# Reading a nanobody interface with acylphosphatase

The target is a bacterial acylphosphatase: MEKWHYLIKGKVQGVGFRWYVLNIARRIGISGWVKNLPDGRVEIVAESEPEQLELFTENIKKGHLGQNIYQINIEKAPATGKFKDFNISFS

The starting nanobody, numbered sequentially rather than by an antibody scheme: EVQLVESGGGLVQPGRSLTLSCAASGFTFSKYAMGWYRQAPGKQRELVALIYYSLTAYADSVKGRFTISRDNAKNSIYLQMNSLRPEDTALYYCAKDSSPDGGFDEGSILYWGQGTQVTVSS

All structures and binding outcomes here come from computation, and none has been measured.

## CDR3 and target R18

The first candidate carries G103D in CDR3 and is a better predicted binder than the start. Glycine offers only a backbone hydrogen bond to target R18. Aspartate keeps it, packs against target R18 and W19, and forms a salt bridge with R18, while binder D105 loses its own. An acid plausibly suits this positively charged spot. This candidate becomes the reference, the design on which further substitutions are made and judged.

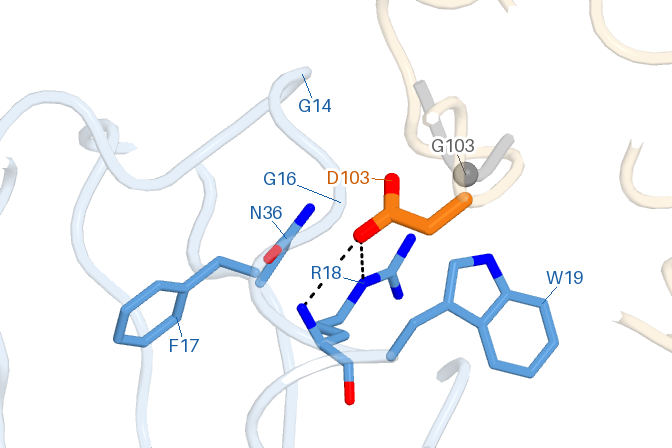
G103D beside target G14, R18 and W19, with the old residue in gray, the new in orange and the target in blue. Dashes in these pictures mark polar contacts in a single prediction; the text goes by what most predictions agree on, which may be fewer bonds.

## CDR2 and CDR3 along the target helix

T56P, in CDR2, is computed to be unfavorable. Both threonine and proline hydrogen-bond to target R26 through the backbone, so the contacts do not explain the result. Proline's rigid ring may strain the loop.

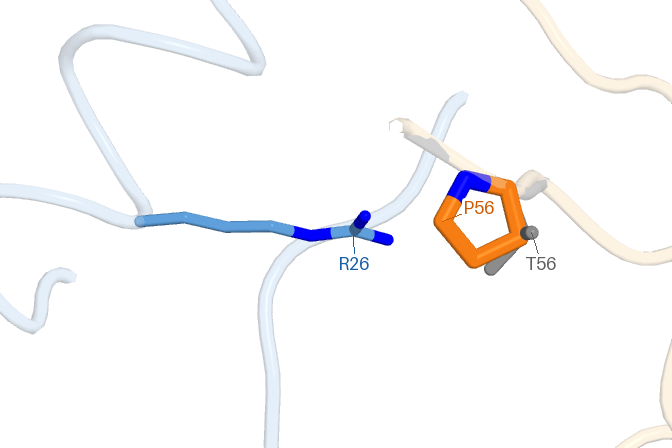
T56P next to target R26.

Combining Y52D in CDR2 with D101E in CDR3 is expected to hurt greatly. In the reference, Y52 rests against target W19, while D101 touches target V15 and shares a backbone hydrogen bond with target G16. The candidate cannot be placed reliably on the target. A short acid seems a poor neighbor for tryptophan, but either substitution could be responsible.

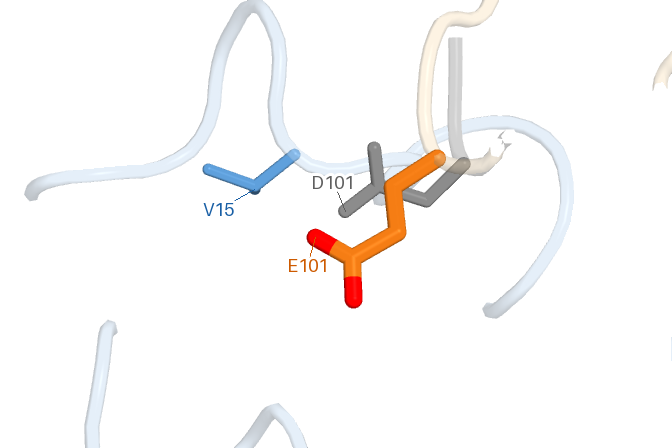
D101E near target V15.

L55I in CDR2 with G102A in CDR3 gives a far poorer predicted binder. L55 normally lies against W19, L22 and N23 of the target helix, and the G102 backbone bonds to W19. No dependable binding geometry emerges after the change. Isoleucine's earlier branching or alanine's added methyl group might crowd a close fit.

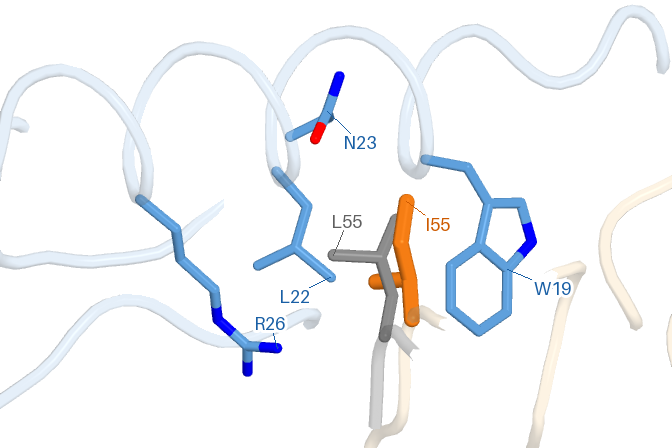
L55I with target W19, L22, N23 and R26.

A33I in CDR1, together with D101M, is predicted to destabilize the complex. Isoleucine meets target W19 as alanine does, but methionine only grazes target G14 and V15 and loses the bond to G16. Binder G102 also loses its bond to target W19, and D103 its packing. This suggests a disturbed CDR3, although A33I may contribute.

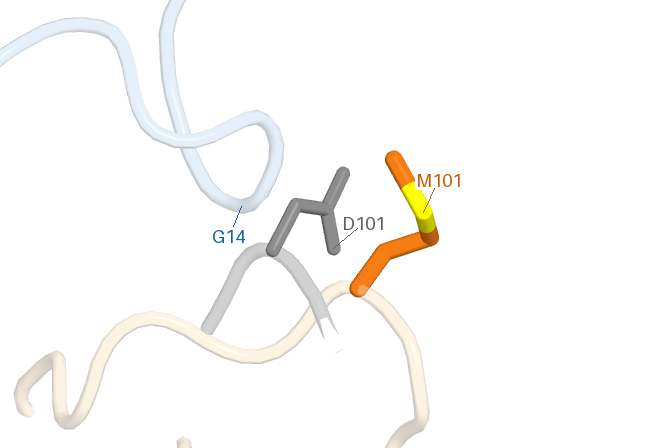
D101M near target G14, with the old binder laid onto the new pose.

## The target loops around G14 and N87

The CDR3 pair P100T and D101N is computed to be favorable. Neither proline nor threonine at binder position 100 holds a lasting contact. N101 still packs against target V15, but trades the backbone bond with G16 for a hydrogen bond to the backbone of target G14. Binder D103 gains contacts with G14 and V15 while giving up its salt bridge to target R18, and binder A57 replaces A33 against target W19.

CDR3 may sit better on this target loop, though the effects of the two substitutions cannot be separated. Both join G103D in the reference.

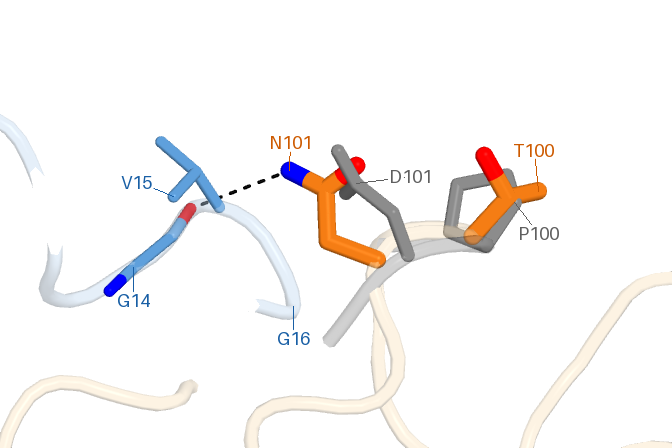
P100T and D101N beside target G14, V15 and G16.

Y52M with Y58V, both in CDR2, is expected to hurt. Methionine preserves the packing against target W19, and valine the backbone bond to target N87. Binder A59 gains contact with target F90 as A57 leaves W19. Removing the aromatic rings may loosen CDR2, but the contacts give no clear cause.

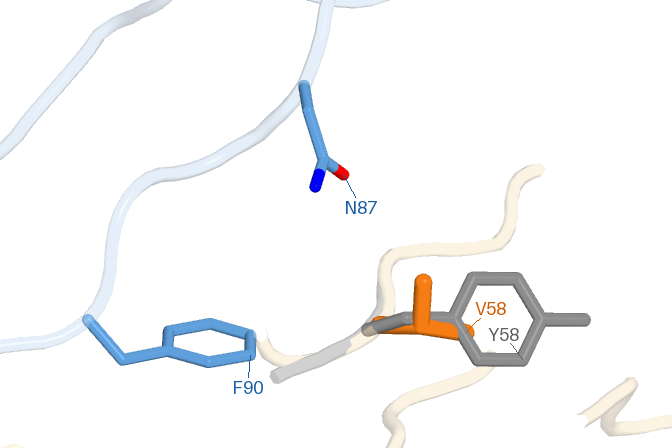
Y58V near target N87 and F90.

A candidate bearing Y58M and G102R is a poorer predicted binder. M58 retains the backbone bond to target N87. R102 retains the one to target W19 and adds packing and a hydrogen bond at target G14. Meanwhile, binder N101 lets go of G14 and V15 and bonds to target G16 instead. The bulky arginine may displace its neighbor, though it is not tested alone.

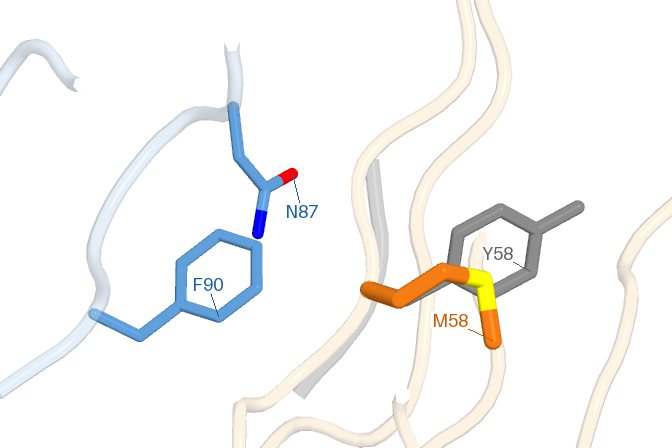
Y58M alongside target N87 and F90.

D103Q is predicted to destabilize the complex. Aspartate hydrogen-bonds to the backbone of target V15 and G16, whereas glutamine bonds to that of G14 and packs against G14 and V15. The backbone bond to target R18 survives. Backbone NH groups in glycine-rich loops often cradle anions, so a longer, neutral side chain may fit less well.

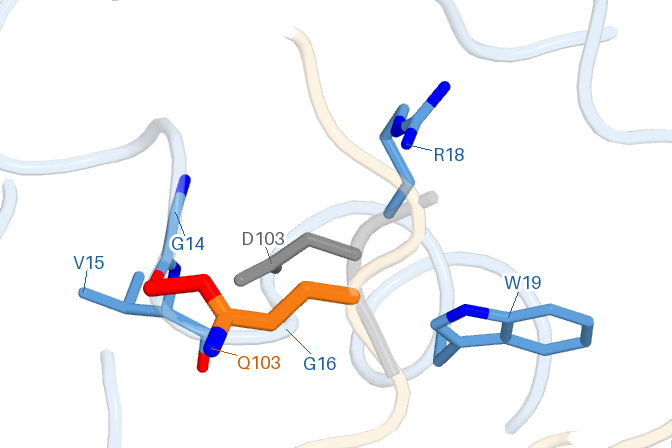
D103Q with target G14, V15, G16 and R18.

## Target W19 and the adjoining loop

Y52R is expected to help. Arginine packs against target W19 just as tyrosine does, so the contacts alone do not account for the gain. A reasonable inference is a cation–π interaction, in which the flat, positive guanidinium group is drawn to the electron-rich indole ring. R52 is carried into the reference.

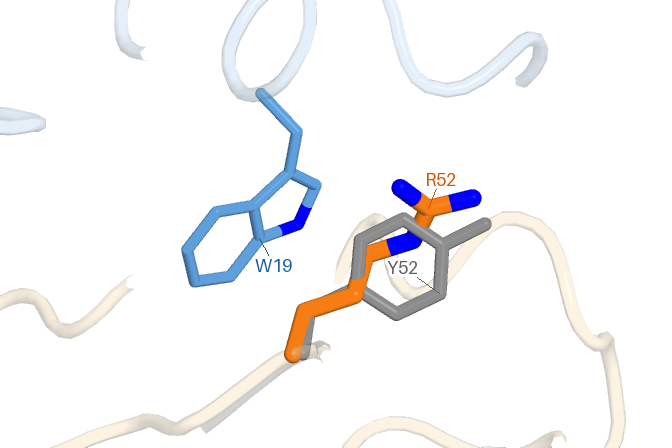
Y52R beside target W19.

R52G is computed to be strongly unfavorable. It removes the side chain that lies against target W19, and the nanobody no longer finds a reliable position. Lost packing is a likely cause, perhaps compounded by the flexibility glycine gives CDR2.

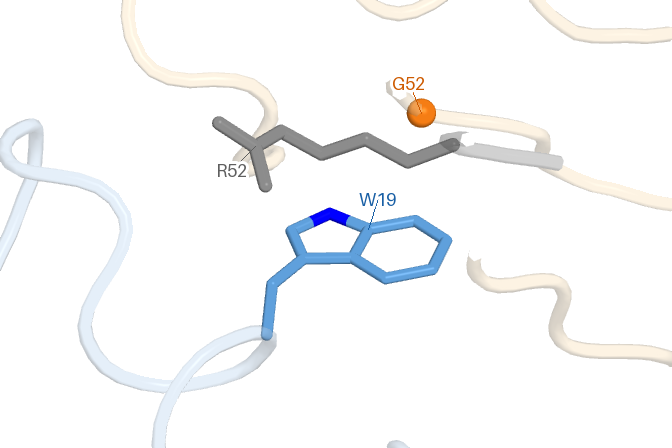
R52G beside target W19.

With D103N, the nanobody is a poorer predicted binder. Asparagine keeps aspartate's contacts with target G14, G16 and R18, and even adds a hydrogen bond to the G14 backbone. Because the two residues are nearly identical in shape, the comparison points to the negative charge as the useful feature.

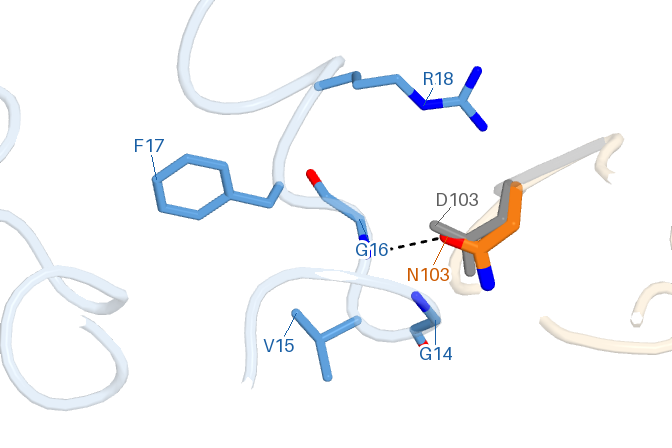
D103N along the target stretch from G14 to R18.

I51Y, in CDR2, is predicted to destabilize the complex severely. Isoleucine only brushes target W19, and tyrosine makes no persistent contact. The changes appear in CDR3, where N101 releases target G14 and V15 and G102 loses its bond to W19, even as D103 gains contacts that include a salt bridge with target R18. The larger ring may act indirectly, by disturbing the nanobody's own packing.

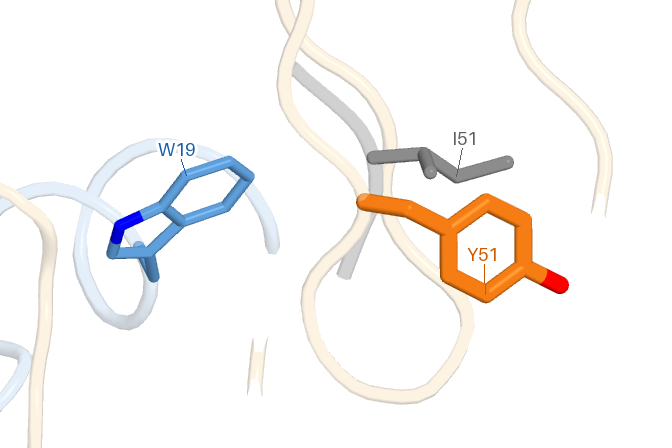
I51Y with target W19.

Together, R52H and G102D are expected to hurt greatly. Histidine still lies against target W19, but D102 lacks glycine's backbone bond to it, and binder D103 exchanges its bond to target G16 for the salt bridge with R18. A mostly neutral histidine may replace arginine poorly, or the adjacent acids in CDR3 may repel each other.

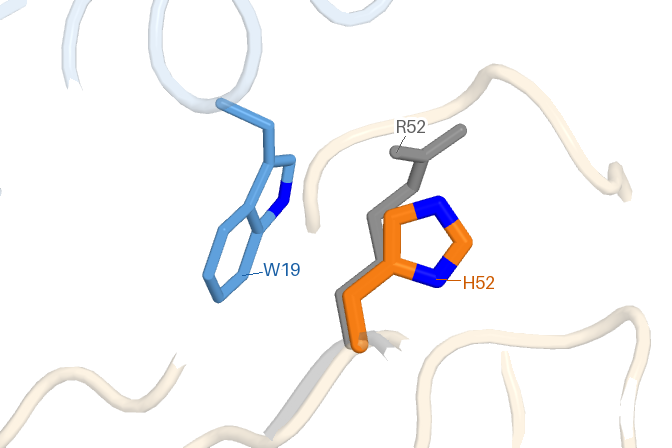
R52H next to target W19.

L55A yields a far poorer predicted binder. Leucine spans target W19 and N23, while alanine reaches only W19. Binder N101 and G102 again lose their contacts as D103 pairs with target R18. Leucine's bulk on the helix may therefore help hold the whole nanobody in register.

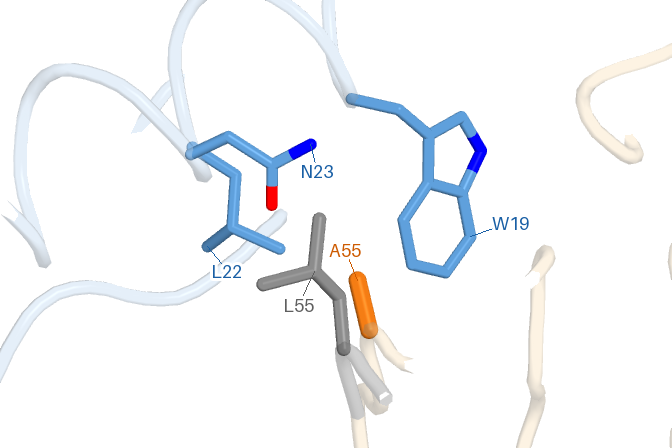
L55A facing target W19, L22 and N23.

## CDR3 where the target loop meets the helix

D103T is computed to be highly unfavorable. Threonine keeps the backbone bond to target R18, but leaves target G14 and packs against G16 without hydrogen-bonding to it. Binder N101 and G102 lose their contacts too. A neutral, branched side chain seems poorly matched to this loop, consistent with the other replacements for D103.

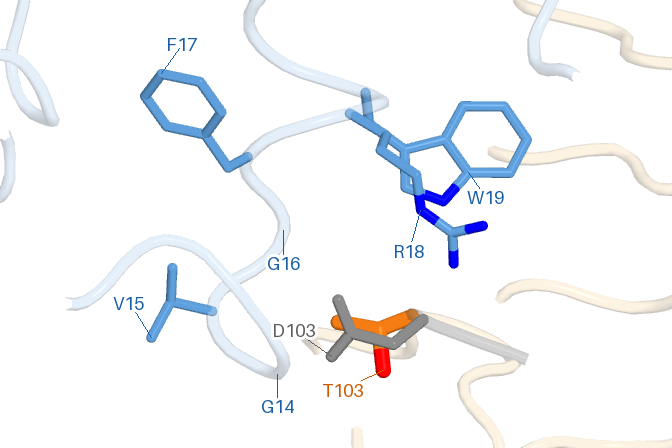
D103T with target G14, G16, R18 and W19.

F104E is expected to hurt severely. Both residues make only glancing contact with target R18, and binder D105 actually gains a salt bridge to it, so the contacts leave the loss unexplained. Phenylalanine may support the shape of CDR3 in a way that glutamate cannot.

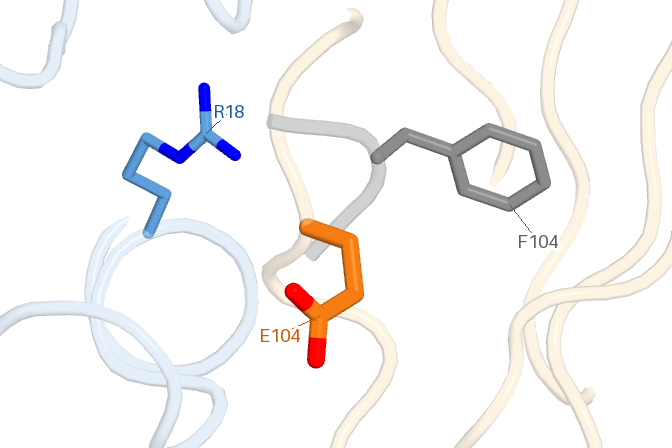
F104E near target R18.

## The interface as a whole

The best candidate carries Y52R, P100T, D101N and G103D. It is a far better predicted binder than the start, and its interface is modelled with confidence.

Its sequence is: EVQLVESGGGLVQPGRSLTLSCAASGFTFSKYAMGWYRQAPGKQRELVALIRYSLTAYADSVKGRFTISRDNAKNSIYLQMNSLRPEDTALYYCAKDSSTNGDFDEGSILYWGQGTQVTVSS

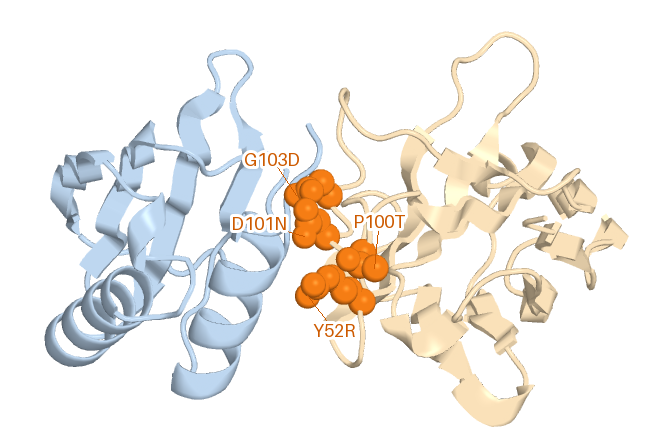
The final complex, with the target in pale blue, the binder in pale orange and side chains that differ from the start as orange spheres.

The predictions favor a binder that surrounds target W19, here with L50, R52, L55 and A57. Arginine fares best of the residues tried at binder position 52, and position 55 prefers leucine's reach to alanine's. Binder L47, L50 and A57 also cover target F90, and binder K63 pairs with target D85, although no candidate tests these positions.

At the target's G14–R18 stretch, the predictions favor a short acid at binder position 103, preceded by T100, N101 and G102. The evidence for those three comes only from paired substitutions. Binder I51 and F104 are worth keeping despite their scant contact with the target.

The changes to avoid, by these predictions, are stripping the side chains at binder positions 52 and 55, neutralizing 103, and placing tyrosine at 51, proline at 56 or glutamate at 104. A salt bridge to target R18 is not enough in itself, since it appears in several much poorer predicted binders. The favored arrangement keeps CDR3 hydrogen-bonded to the backbone of the target loop while CDR2 packs against the helix.